The target is an HPt domain-containing protein from Bordetella.

Target sequence: MPMLLDLSTLTELYPGREGRRQFLQRALEIMREDRQALRDTLERHAYAEAGELAHRLQGSAAFLTGDPEQCAAILVPLEQAARKGLATVAQDTLATALSHLMALESAIEQEIQAD

Starting minibinder sequence: SEIREALAEFFREAREVLEFLGEELIDDLRELARRHMRGEDPARTARQVRGAVKHLVRAIGEQNGMSEASAVMFEAAEDDDQLEELIEEIAASN

In silico complex, binder last:
Amino acid sequence: MPMLLDLSTLTELYPGREGRRQFLQRALEIMREDRQALRDTLERHAYAEAGELAHRLQGSAAFLTGDPEQCAAILVPLEQAARKGLATVAQDTLATALSHLMALESAIEQEIQAD
Amino acid sequence: SEIREALAEFFREAREVLEFLGEELIDDLRELARRHMRGEDPARTARQVRGAVKHLVRAIGEQNGMSEASAVMFEAAEDDDQLEELIEEIAASN
Repeated sequence: MPMLLDLSTLTELYPGREGRRQFLQRALEIMREDRQALRDTLERHAYAEAGELAHRLQGSAAFLTGDPEQCAAILVPLEQAARKGLATVAQDTLATALSHLMALESAIEQEIQAD
Repeated sequence: SEIREALAEFFREAREVLEFLGEELIDDLRELARRHMRGEDPARTARQVRGAVKHLVRAIGEQNGMSEASAVMFEAAEDDDQLEELIEEIAASN
């Protein structure tokens, strides 16, 4: 199941459309930067940094989706592999995490652009 | 107070887990609490504070496990009598 953006909580906190849009723009920027940094740190074998980025992405995604269990199921395996300093992170684990994060980011971008 | 001390630690946890997004949420939560203290739609703003705090507790707790500060925040948000004190402390926080 893909990560789904939970607008009901955000609409309650940000009832004005423009305020909600600005929050989502900031969230999208942060998540994209962290996801790119996650990929870069893993390529550089900077595993402590990669673990911190995976942990941070999990927090952001959990808040935006309202589904912390799903986000943990996707990102904790990657975080744990990185924090243990494994020479290779399983490609399925990384590919799954990146695919879900990109889908969430796309959903956020679509909401920002909706009329 | 117990809520005040827990709130400071809770906000540190939120900043650690969410980084810059956490700062924006904290600032917006403070403004919401200040609107409540000014009497702006008091029932709705109280529900908004309750919801936001509980949502943050769940997000942080999944990451780090339930801290003592988060437990205090969750209980304060759940209990109608404590919710008003929580809102006052959020509105007064720096």

All structures and binding changes here are computed predictions, not measurements.

The first candidate puts L21H/L25F/Q63E into the binder, and it is predicted to bind far worse than the start. Originally, binder L21 rests against target F23 and A27, L25 against target F23 and F63, and Q63 hydrogen-bonds to target H55 and Q58. The variant cannot be placed reliably, so its contacts are unknown. Disturbing the hydrophobic patch is a plausible cause, but no single mutation can be blamed.

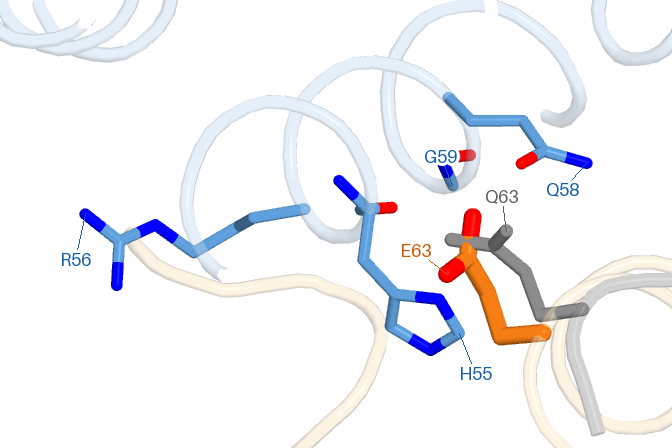
Q63E, overlaid on the earlier pose near target H55, Q58 and G59, with the old side chain gray, the new one orange and target residues blue. Each close-up shows one of several predicted models, with close polar atoms joined by dashes; only those that persist from model to model count as bonds in the text.

For Q48E, the predicted consequence is a large loss of binding. Binder Q48, in helix 3, hydrogen-bonds to the backbone of target E12. Glutamate cannot donate such a bond and brings negative charge toward an acidic residue. That may explain the loss, though the variant's position is too uncertain to confirm it.

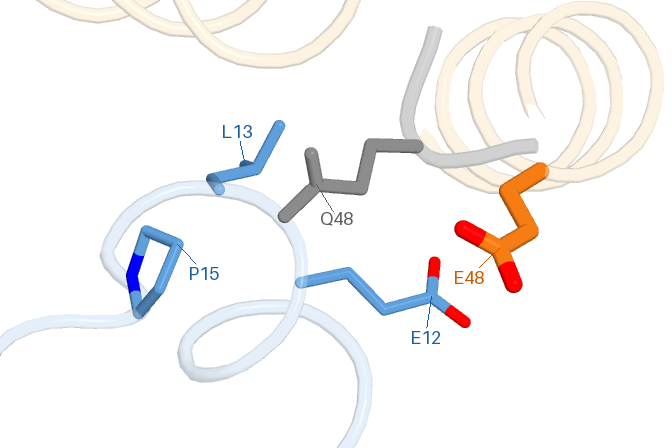
Q48E beside target E12, L13 and P15.

L21D makes modelled binding much weaker. The leucine in binder helix 2 lies against target F23 and A27, and with aspartate no dependable arrangement emerges. Burying a charge on a nonpolar surface is costly, which suggests this position needs a hydrophobic side chain.

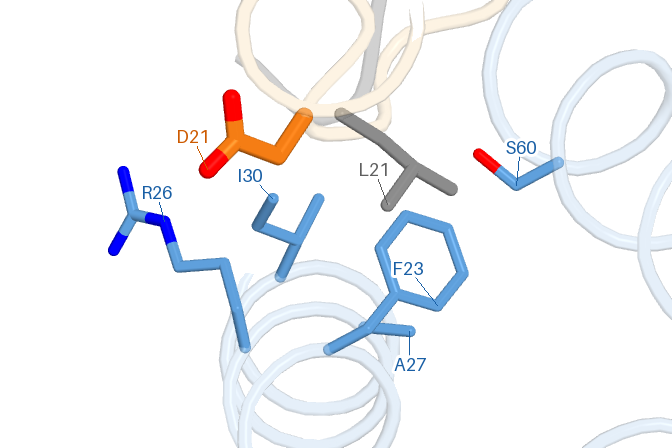
L21D, overlaid on the earlier pose, with target F23, A27 and I30.

Following A52L, predicted affinity increases over the start. The binder's alanine hardly reaches target L13, whereas leucine packs against both L13 and F63, probably filling a hydrophobic gap. Binder L21 also gains target S60, while binder Q48 meets target P15 and moves its backbone hydrogen bond from E12 to L13. This becomes the best design so far.

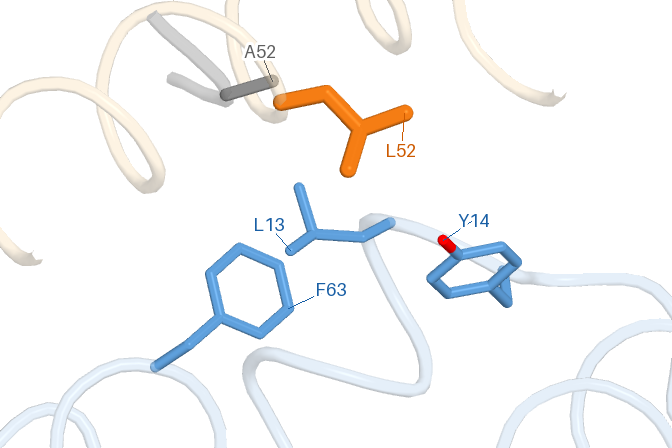
A52L among target L13, Y14 and F63.

Added to that design, H55Y/R58L/N64F is expected to hinder binding severely. Beforehand, binder H55 touches target L13 and F63 and hydrogen-bonds to the F63 backbone, binder R58 bonds to the backbone of target G66, and binder N64 grazes the target's own H55. Losing those bonds could matter, but the variant has no trustworthy placement to show it.

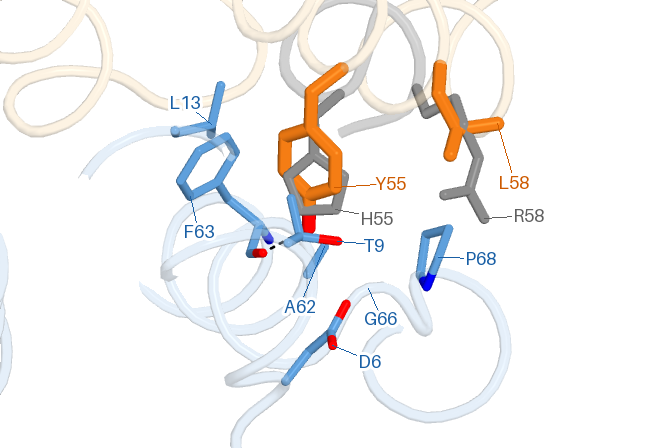
H55Y and R58L near target L13, F63 and G66.

The E62W variant is predicted to bind about as well as the best design so far. Glutamate and tryptophan both lie against target P68 and E69, so the large ring finds no new partner. The mutation is not kept.

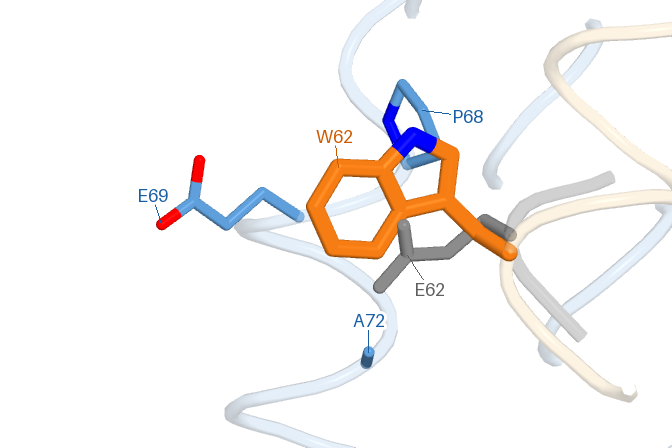
E62W alongside target P68, E69 and A72.

With H55R in the binder, the computed result is a large gain in binding. Arginine gives up histidine's contact with target L13 but keeps the packing and backbone hydrogen bond at F63. It adds a salt bridge to target D6, packing against T9 and a bond to the L64 backbone. Its length and charged, hydrogen-donating tip seem well suited to reaching these partners together. H55R is carried forward with A52L.

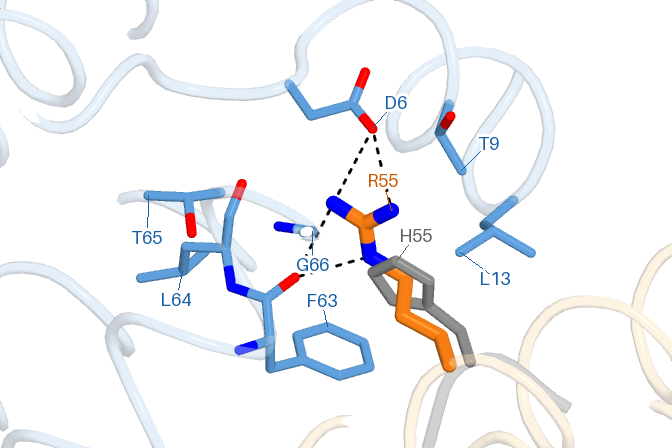
Binder H55R with target D6, T9, F63 and L64.

L25V/Q48W/E62N makes predicted binding far weaker. The shorter V25 keeps target F23 but loses F63. Binder W48 lies against target E12 and L13 without glutamine's backbone bond, and binder N62 trades contact with target E69 and A72 for a hydrogen bond to Q58. Packing on target R26 and A62 is lost elsewhere. The changes at 25 and 48 look the likelier causes, though neither is isolated.

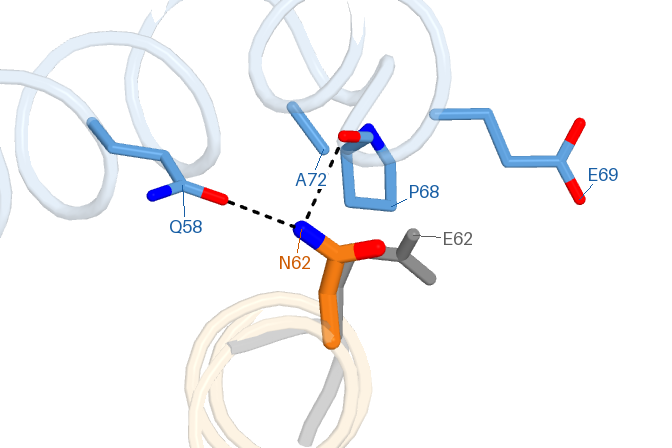
E62N near target Q58, P68, E69 and A72.

After L18V, modelled affinity falls below that of the best design so far. Leucine in binder helix 1 covers target G59, where the lack of a side chain leaves room for a neighbor. Valine only skims G59 and S60, so it is probably too short. Binder Q48 also loses its bond to target L13, and binder A59 its contact with target F63.

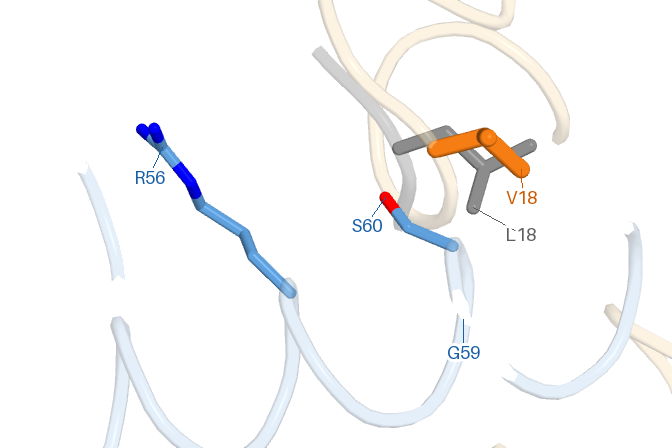
L18V facing target R56, G59 and S60.

For this binder, V17S/N64Y is predicted to help binding. Position 17 only brushes target H55 and R56 before and after, losing a faint contact with G59, and position 64 stays at the fringe of target H55. These contacts do not explain the gain. Both mutations join the best design so far.

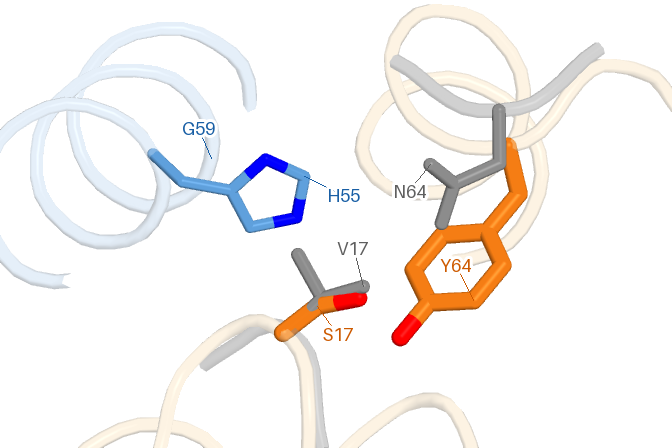
V17S and N64Y near target H55 and G59.

The F20D/D28R/G51V candidate is expected to bind better than that design. Binder D20 retains phenylalanine's contact with target I30 and adds a salt bridge to R26. Binder R28 still leans on target Y14, but its hydrogen bond goes to the L13 backbone instead of Y14. Binder V51 packs against target L13, which glycine scarcely reached.

Nearby, binder R47 gains a salt bridge to target E12, Q48 shifts its bond back to target E12 and leaves P15, and R55 exchanges its bond to target L64 for one to T9. Better charge pairing and fuller packing may both contribute, and all three mutations are carried forward.

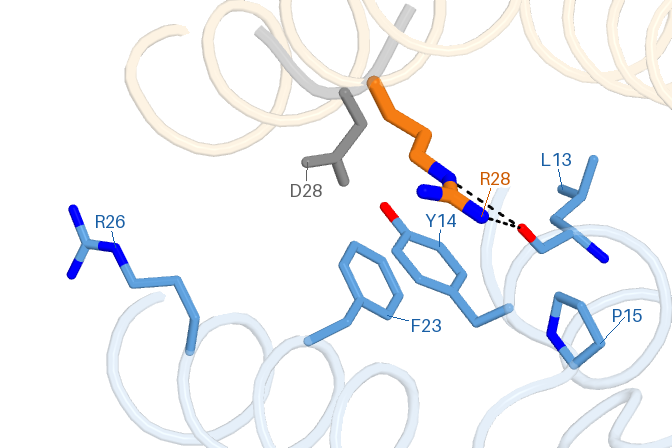
D28R beside target L13, Y14 and P15.

Following D81E, computed affinity is maintained relative to the best design so far. The position lies in binder helix 5, where neither acid makes lasting contact with the target, so little effect is unsurprising. D81 stays.

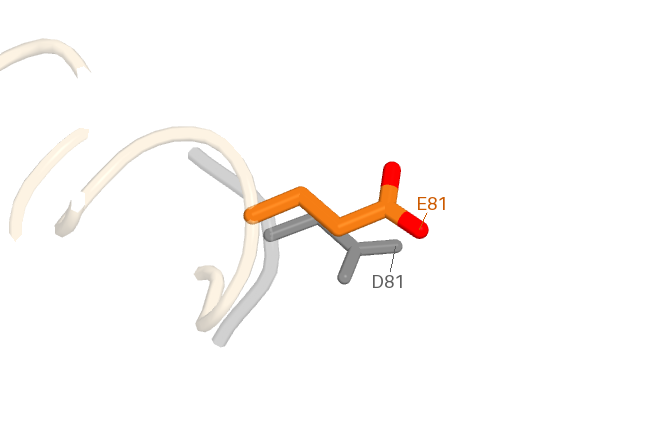
D81E, with no target residue close enough to draw.

L56Y hinders predicted binding. Both leucine and tyrosine make only glancing contact with target F63, while binder L21 loses its packing on target A27. The local contacts offer no clear explanation, although the tyrosine may shift neighboring residues.

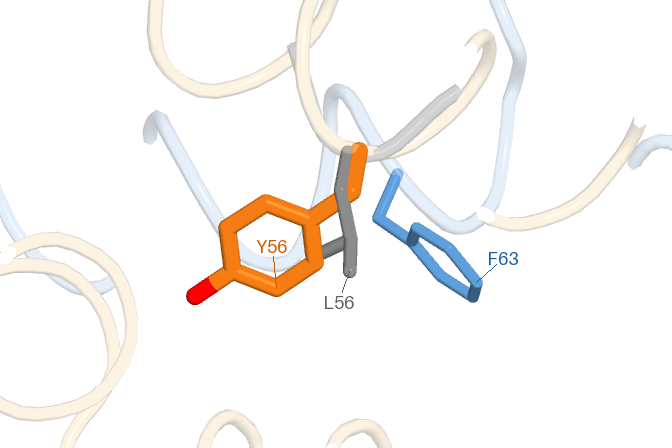
L56Y next to target F63.

As for L18F/D20L/E62I, the model has it binding worse. Binder F18 covers target G59 as leucine did and adds S60, while I62 keeps target P68 but loses E69. Binder L20 still touches target I30 but cannot form aspartate's salt bridge with R26. That missing charge pair is a reasonable suspect, though the other mutations may contribute.

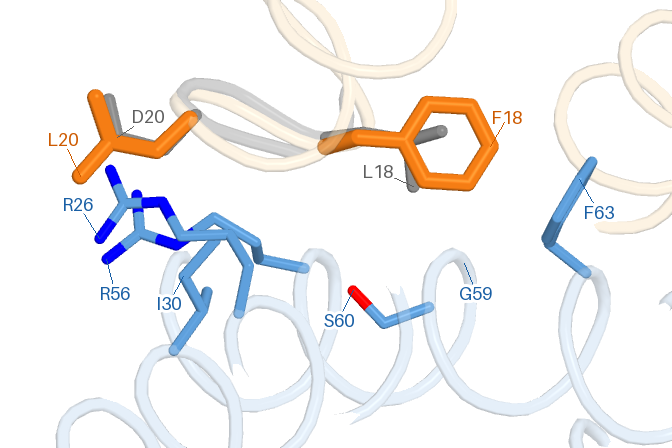
L18F and D20L with target R26, I30, G59 and S60.

For R47K, the predicted consequence is essentially no difference in binding. Lysine preserves the salt bridge to target E12 and also packs against it, suggesting that either positive side chain serves. The binder keeps R47.

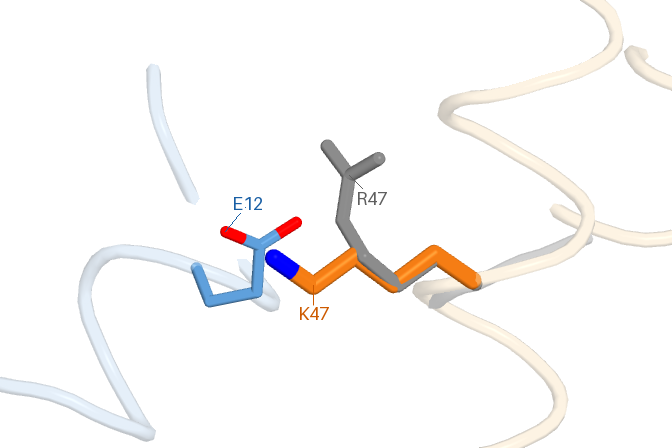
R47K opposite target E12.

L56F leaves modelled binding about the same and is not adopted. Like leucine, phenylalanine just grazes target F63. Since this ring is tolerated, the earlier loss with tyrosine may come from its hydroxyl more than its bulk.

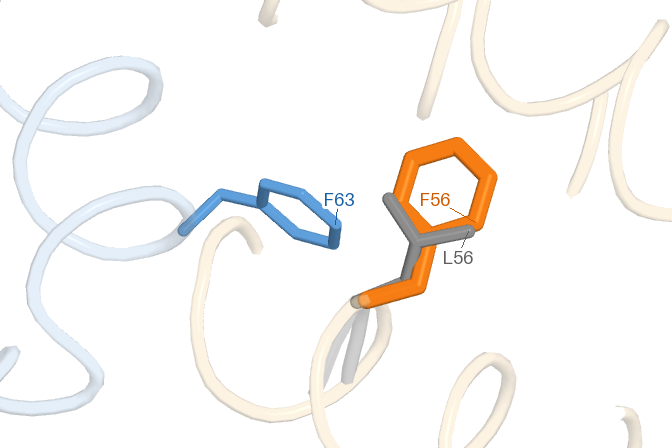
L56F next to target F63.

With R44F/A59Y, expected affinity decreases against the best design so far. Binder position 44 touches target P15 with either side chain. Binder Y59 keeps alanine's contacts with target A62 and F63 and extends to G59. No lost contact explains the result; tyrosine may crowd a close approach between helices, but its effect cannot be separated from that of R44F.

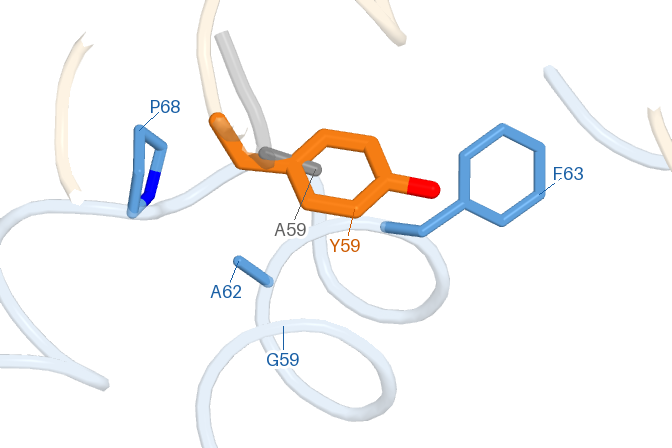
A59Y against target G59, A62 and F63.

R55S/L56P is predicted to hinder binding greatly. Serine still touches target F63 but loses arginine's salt bridge to D6, its hydrogen bonds to T9 and the F63 backbone, and its packing on T9 and G66. Proline makes fuller contact with target F63 than leucine does, yet it tends to distort helices. Binder L21 also loses target A27 and I30. Either mutation could do substantial harm.

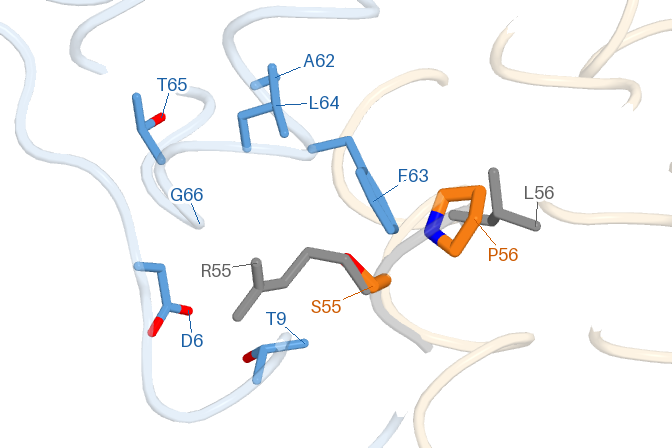
R55S and L56P with target D6, T9, F63 and G66.

The E19K/E62L/Q63E variant binds about the same in the prediction and is not kept. Binder K19 replaces a salt bridge to target R56 with a like-charge encounter, and L62 lets go of target P68 and E69. Binder E63 leaves target H55 and Q58 for V76. The contacts do not explain why so much change costs so little. The result does caution against blaming Q63E for the first candidate's loss.

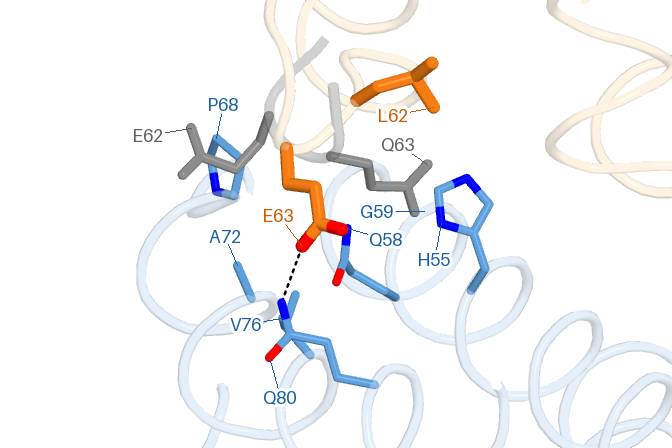
Q63E and E62L with target H55, Q58, P68 and V76.

The best design overall carries V17S/F20D/D28R/G51V/A52L/H55R/N64Y. It is predicted to bind far better than the start, with a confidently modelled interface.

Final sequence: SEIREALAEFFREARESLEDLGEELIDRLRELARRHMRGEDPARTARQVRVLVKRLVRAIGEQYGMSEASAVMFEAAEDDDQLEELIEEIAASN

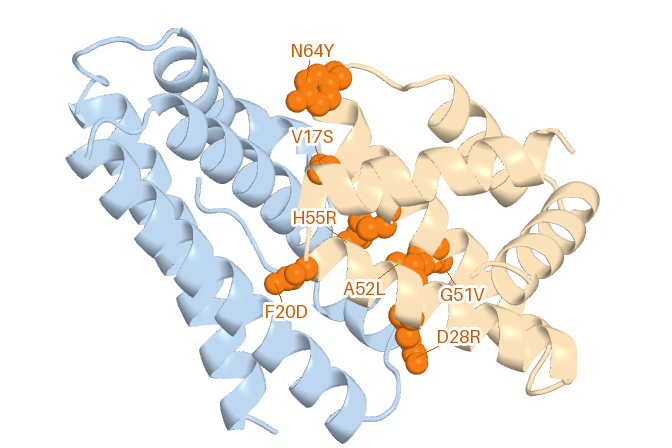
The whole final complex, with the target pale blue, the binder pale orange and side chains that differ from the start as orange spheres.

The predictions favor a binder whose helices 2 and 3 cover target L13, F23 and F63 with hydrophobic side chains. Binder leucines 21, 25 and 52 do this, while leucine 18 reaches target G59. They strongly favor arginine at binder position 55, where it pairs with target D6 and hydrogen-bonds to T9 and the F63 backbone.

Around that core, the preferred design places an acid at 20 for target R26, a positive residue at 47 for target E12, and hydrogen-bond donors at 28 and 48 for the target backbone at L13 and E12. Binder V51 adds packing on target L13, and in the final model binder Y64 packs against and hydrogen-bonds to target H55. Support for binder S17, D20, R28, V51 and Y64 comes only from combined mutations.

In the binder, the predictions disfavor an acid at 21 or 48, shortening 18 to valine, and tyrosine at 56. Less directly, they argue against valine at 25, proline at 56 and a bulky ring at 59. Positions 19, 62, 63 and 81 appear more forgiving.